# Stepwise mutation of a nanobody against a DUF2948 family protein

The target is a DUF2948 family protein from Alphaproteobacteria, and the binder is a nanobody; each chain is numbered sequentially.

Target sequence: MSDPLKIMGRSPEEVTILSGLLQDTTVRVGDIAWLAEEHRFAFVGNRFRWEKKRRFLRPKGERVRTGFHMNGILEAKLHGIDLSQKDEVLALLDIEAHENGDDFFILINFADGKGIRLKAECIEAMLSDLSDDWEALARPHHDA

Starting binder sequence: EVQLVESGGGLVQAGGSLRLSCVASGITFSQRRMAWYRQPPGNERDWVATITSSRIEYADSVKGRFTVSRDNAKNTLYLQMNSLEPEDTATYYCWDMLLDIWGQGTLVTVSS

Both the structures and the outcomes described here are computed predictions, and none of them has been measured.

## S53P

The first parent, the design on which each mutation is tried, is the starting binder. S53 lies in its CDR2, where its backbone hydrogen-bonds target E96 and its side chain packs against the same strand residue. Replacing it with proline is predicted to stabilize the complex, and S53P is carried forward. P53 itself makes no steady contact. Nearby, binder R55 gains a salt bridge with target D94, while T52 loses its hydrogen bond to D94 and its packing on D94 and N109. These contacts do not clearly explain the gain; proline's rigidity may help hold the loop in shape.

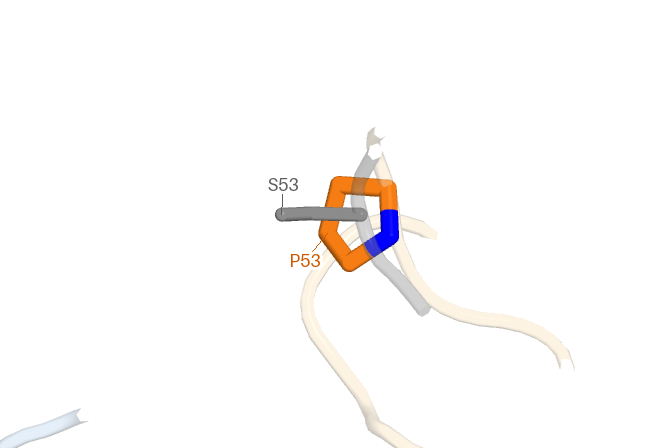
Close-up of S53P, with the old binder laid onto the new pose, the old side chain gray and the new one orange; target residues are blue in these close-ups, but none is close enough to be drawn here. Only one of the repeated predictions is pictured each time, with dashes for its possible hydrogen bonds; the discussion ignores those that don't recur across predictions.

## E57N

At the end of CDR2, E57 packs on target A111, and its side chain hydrogen-bonds the backbone of D112, although its negative charge also sits close to that of D112. The mutation to asparagine removes the charge and shortens the side chain. It is predicted to destabilize the complex, so the parent stays as it was. N57 has only a slight contact with L93. The lost packing and hydrogen bond probably matter more than relief from the nearby like charge.

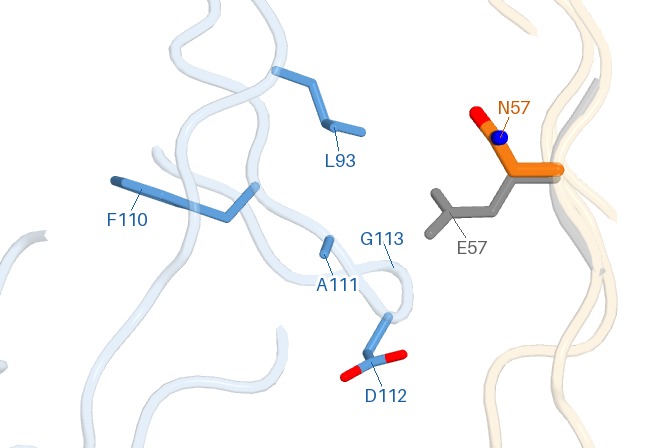
Close-up of E57N, with target residues L93, F110, A111, D112 and G113.

## T52A

In the parent carrying P53, CDR2 residue T52 no longer has a steady target contact. Mutating it to alanine removes a hydroxyl and a methyl group. The complex is predicted to be stabilized by this change, and T52A joins the parent. A52 makes no steady contact either, so the contacts leave the improvement unexplained.

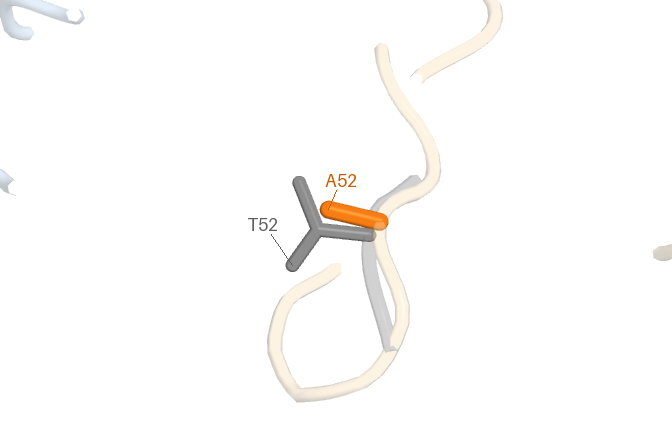
Close-up of T52A, with no target residue close enough to be drawn.

## R55Y

R55, also in CDR2, now packs on target L93, a hydrophobic strand residue, and no longer holds a salt bridge with D94. The mutation exchanges its flexible, charged side chain for an aromatic one. R55Y is predicted to stabilize the complex and becomes part of the parent. Y55 packs on the same L93, which an aromatic ring may suit better than a charged chain does.

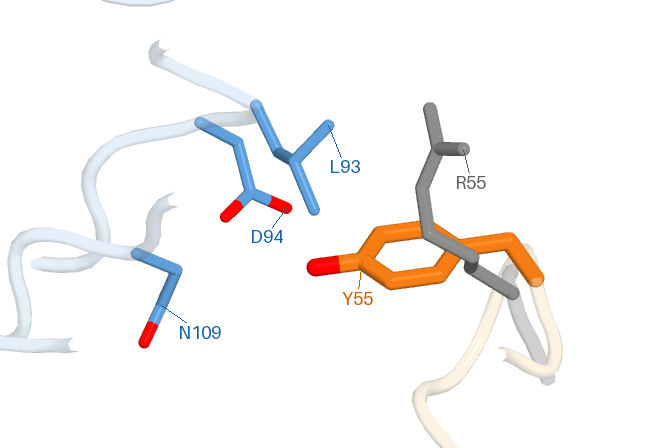
Close-up of R55Y, with target residues L93, D94 and N109.

## R33N + A52T + P53S + Y55R

This step changes four positions at once. In CDR1, R33 forms salt bridges with target D94 and E96 and packs on N109. In CDR2, Y55 packs on L93, while A52 and P53 have no steady contact. The combination is predicted to destabilize the complex strongly, and the parent is kept.

N33 hydrogen-bonds E96 and packs on L107. T52 only grazes E96, S53 touches nothing steadily, and R55 packs on L93 and regains a salt bridge with D94. Binder Y37 also gains a side-chain hydrogen bond to the backbone of G113. Against this, M97 in CDR3 loses its packing on L107 and G115 and its backbone hydrogen bond to R117. That lost hydrophobic packing may be part of the cost, but no single mutation can be blamed.

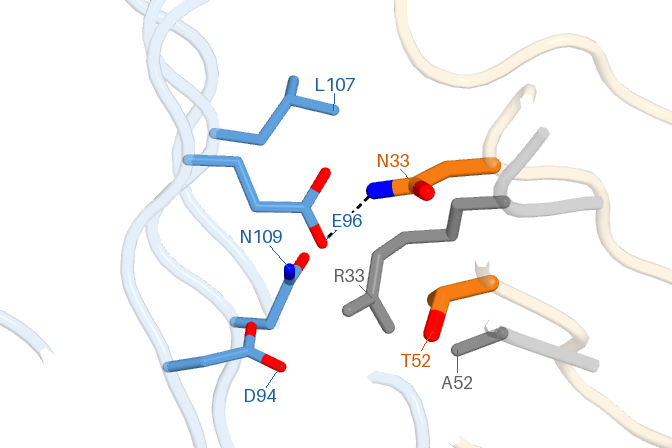
Close-up of R33N and A52T, with target residues D94, E96, L107 and N109.

## R33T + S54R + Y55F + L98A

The same parent still has R33 paired with D94 and E96 and packed on N109, and Y55 packed on L93. S54 has no steady contact. In CDR3, L98 packs on target H98, F105 and L107, and its backbone hydrogen-bonds R117. Together, the four mutations are predicted to stabilize the complex, and all are carried forward.

T33 hydrogen-bonds E96 through its backbone, and E96 and N109 through its side chain. R54 forms a salt bridge with D94 and a side-chain hydrogen bond to the backbone of I95. F55 packs on L93, D94 and N109. A98 keeps F105, L107 and the backbone bond to R117, but loses H98. Elsewhere, R32 now packs on H98, P53 on E96 and M97 on I116, while M97 loses its backbone bond to R117. A likely factor is that R54 supplies the positive charge facing D94 that R33 gave up, though the step does not separate the four effects.

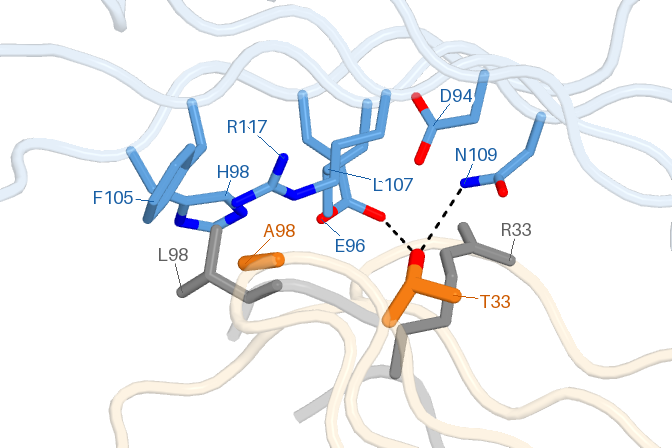
Close-up of L98A and R33T, with target residues D94, E96, H98, F105, L107, N109 and R117.

## D100E

Near the end of CDR3, D100 forms a salt bridge with target K77 and packs on K77 and R117. Glutamate keeps the negative charge on a longer side chain. D100E is predicted neither to stabilize nor to destabilize the complex noticeably, and the parent is unchanged. E100 pairs with both K77 and R117, and M97 also packs on R117. The similar outcome probably reflects the shared charge, with little benefit from the extra pairing.

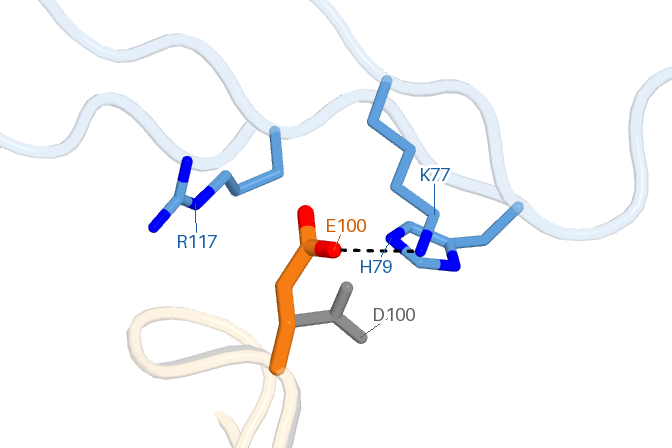
Close-up of D100E, with target residues K77, H79 and R117.

## T33R + W95Y + M97V + L99Y

Here T33 starts with its hydrogen bonds to E96 and N109. The other three positions are in CDR3: W95 packs on H79, M97 packs on L107, G115 and I116, and L99 lies at the fringe of F105 and R117. Making all four mutations is predicted to destabilize the complex by a wide margin, so they are not kept.

R33 forms salt bridges with D94 and E96, hydrogen-bonds N109, and packs on L107 and N109. Y95 packs on H79 and hydrogen-bonds it. Y99 packs on H98, N100 and F105, with a side-chain bond to the backbone of E99, and A98 also reaches H98. However, V97 retains only L107, and contacts from R32 to H98, P53 to E96 and R54 to the I95 backbone disappear. The shorter valine may leave a hydrophobic patch poorly filled, but the mutations were not tested separately.

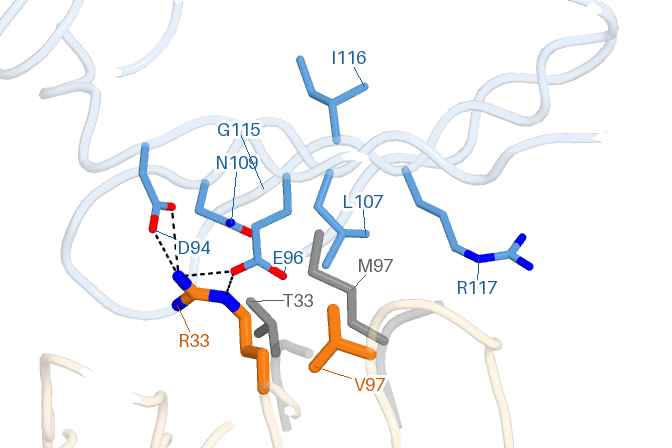
Close-up of T33R and M97V, with target residues D94, E96, L107, N109, G115, I116 and R117.

## W95N

W95 packs its large aromatic side chain on target H79, a strand residue. This single mutation puts a small polar asparagine there instead. W95N is predicted to destabilize the complex severely, and the parent remains in place. N95 makes no steady contact. M97 also loses G115 and I116, and A98 loses F105, although T33 gains packing on L107 and E57 a side-chain bond to the backbone of G113. Asparagine is probably too small and polar to replace the tryptophan's packing.

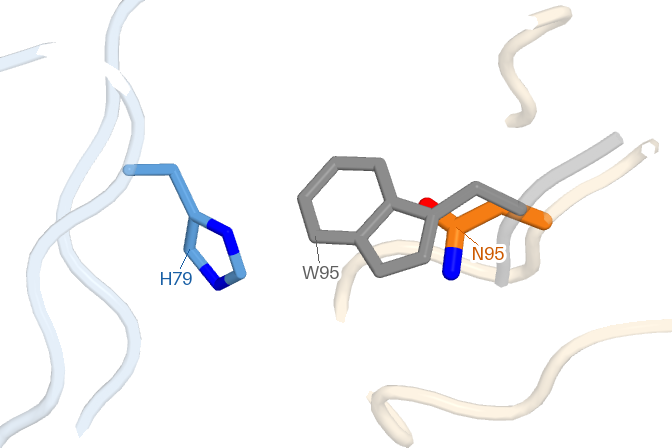
Close-up of W95N, with target residue H79.

## S30N

S30 is in CDR1 and has no steady target contact. Asparagine is somewhat larger but still polar and uncharged. The mutation is predicted to leave the stability of the complex about the same, so the parent does not change. N30 also lacks a steady contact, which fits a position at the edge of the interface.

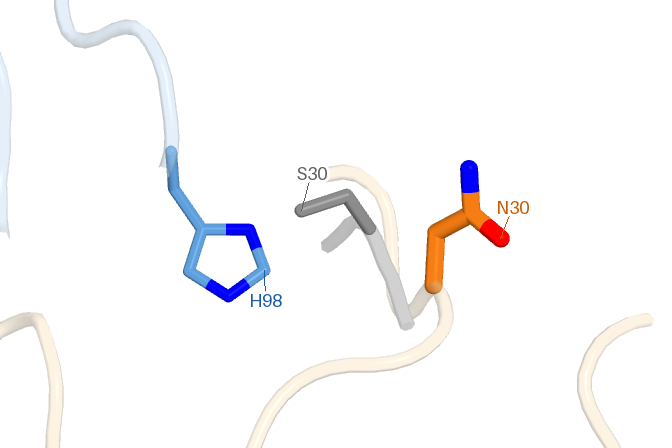
Close-up of S30N, with target residue H98.

## A98W

A98 packs on F105 and L107, and its backbone hydrogen-bonds R117. The mutation replaces this small CDR3 residue with the bulkiest one available. A98W is predicted to destabilize the complex, and the parent keeps its alanine. W98 packs on H98 and F105 and retains the backbone bond, but loses L107. T33 gains packing on L107 and M97 a backbone bond to R117, while R32 loses H98 and T33 loses its backbone bond to E96 and its bond to N109. The added bulk may disturb these neighbours.

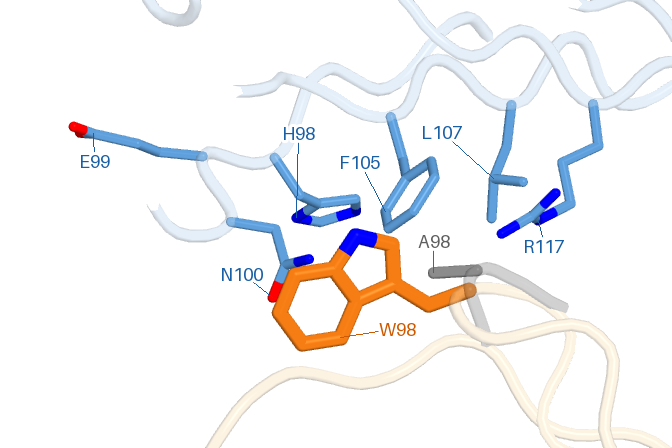
Close-up of A98W, with target residues H98, E99, N100, F105, L107 and R117.

## R32S

In CDR1, R32 packs on target H98. Serine removes both its length and its positive charge. No clear stabilization or destabilization of the complex is predicted, and the parent stands. S32 still packs on H98, and M97 gains a backbone bond to R117. The charge at this position therefore seems dispensable.

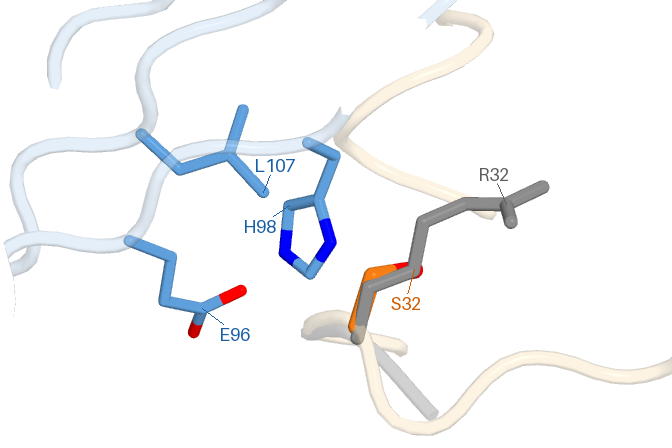
Close-up of R32S, with target residues E96, H98 and L107.

## T33N + P53Y + R54Y + W95T

This step alters four contacting residues: T33 with its bonds to E96 and N109, P53 packed on E96, R54 paired with D94 and bonded to the I95 backbone, and W95 packed on H79. The set is predicted to destabilize the complex drastically, leaving the parent as before. The model settles on no reliable placement, so the new side chains cannot be assigned contacts. Loss of the aromatic residue at 95 is a plausible contributor, given the result of W95N alone.

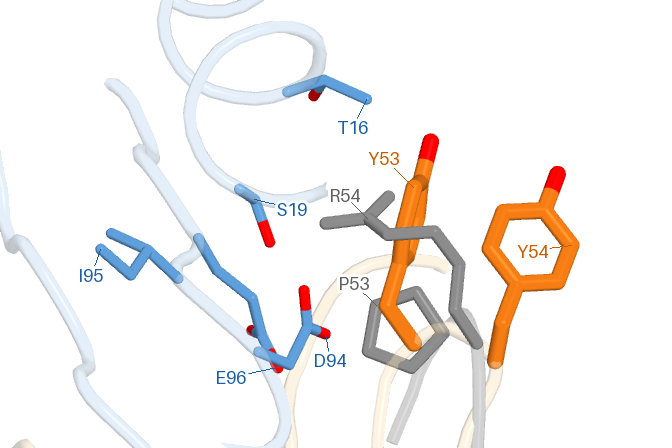
Close-up of R54Y and P53Y, with the variant laid onto the earlier design's pose and target residues T16, S19, D94, I95 and E96.

## S30G + Q31N + L99S + D100K

S30 has no steady contact, Q31 only brushes H98, and L99 has marginal contact with F105 and R117. D100 carries the salt bridge to K77 and also packs on R117. Combined, these mutations are predicted to be strongly destabilizing for the complex, and none is retained. Again no dependable pose emerges, so there are no new contacts to interpret. K100 would place a positive charge near K77 and R117, and repulsion there is a reasonable suspicion.

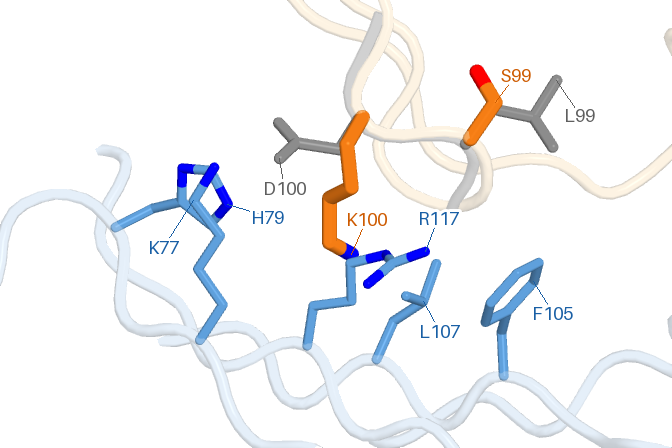
Close-up of D100K and L99S, with the variant laid onto the earlier design's pose and target residues K77, H79, F105, L107 and R117.

## R32T + P53H + R54G + W95T

R32 packs on H98, P53 on E96 and W95 on H79, while R54 holds D94 and the I95 backbone. Changing all four is predicted to destabilize the complex greatly, and the parent persists. T32 and H53 make only marginal contacts, and G54 and T95 make none that is steady. E57 gains a side-chain bond to the G113 backbone and A98 gains H98, but M97 loses G115 and I116, and A98 loses F105. Those last losses also appear with W95N, suggesting that the missing tryptophan contributes here too.

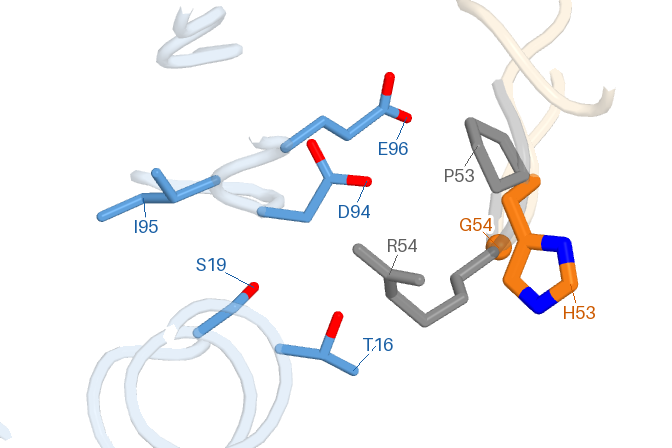
Close-up of R54G and P53H, with target residues T16, S19, D94, I95 and E96.

## A52S + P53S + F55R + M97F

A52 lies at the margin of D94, E96 and N109, and P53 packs on E96. F55 packs on L93, D94 and N109, and M97 on L107, G115 and I116. The four mutations together are predicted to destabilize the complex heavily, so the parent is retained. S52 hydrogen-bonds D94, S53 bonds E96 through both backbone and side chain, and R55 packs on L93 and bonds its backbone. F97 keeps the methionine's contacts and adds R117. Yet R54 loses its bond to the I95 backbone, and D100 its packing on K77. A possible cost is a second arginine beside R54, though the step does not isolate it.

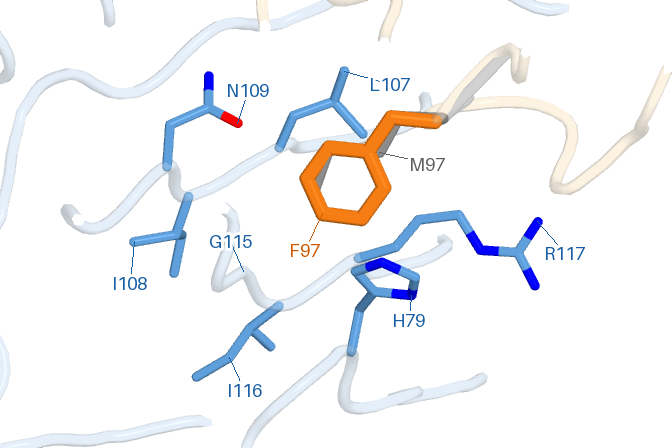
Close-up of M97F, with target residues H79, L107, I108, N109, G115, I116 and R117.

## The final design

The best design overall is the parent last updated by R33T + S54R + Y55F + L98A. Compared with the starting binder, it is predicted to stabilize the complex by a large margin. Whether it binds in reality is unknown.

Final binder sequence: EVQLVESGGGLVQAGGSLRLSCVASGITFSQRTMAWYRQPPGNERDWVATIAPRFIEYADSVKGRFTVSRDNAKNTLYLQMNSLEPEDTATYYCWDMALDIWGQGTLVTVSS

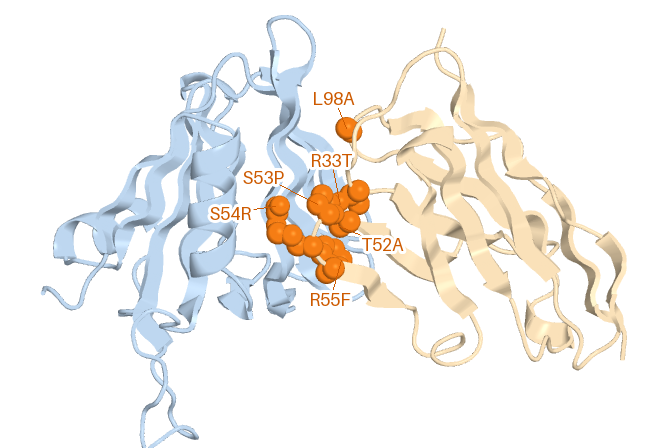
The whole final complex, with the target pale blue, the binder pale orange, and the side chains that differ from the start shown as orange spheres.

## What this target wants from a binder

The predictions favor a large aromatic residue at 95 to cover target H79. W95N fails badly on its own, and the sets containing tyrosine or threonine there also fail. Beside it, M97 fills the patch around L107, G115 and I116. Valine and phenylalanine appear only in failing sets, so methionine is the safer choice rather than a proven requirement. Position 98 favors a small residue: alanine belongs to a successful set, and tryptophan alone is worse.

The acidic edge of the target, D94 and E96, favors polar or positive partners. T33 and R54 fill these roles in the final design, but they arrived together, so their separate worth is uncertain. Position 55 favors an aromatic side chain against L93; tyrosine helps alone, and phenylalanine is part of a successful set. P53 and A52 each help individually, even though their contacts do not explain why.

Near K77 and R117, position 100 should stay acidic, with aspartate and glutamate predicted to be equivalent; a lysine there is best avoided, though it was tried only within a set. E57 is worth keeping for A111 and the D112 backbone. Positions 30 and 32 tolerate the single changes tried, which makes them better places for variation than the CDR3 core.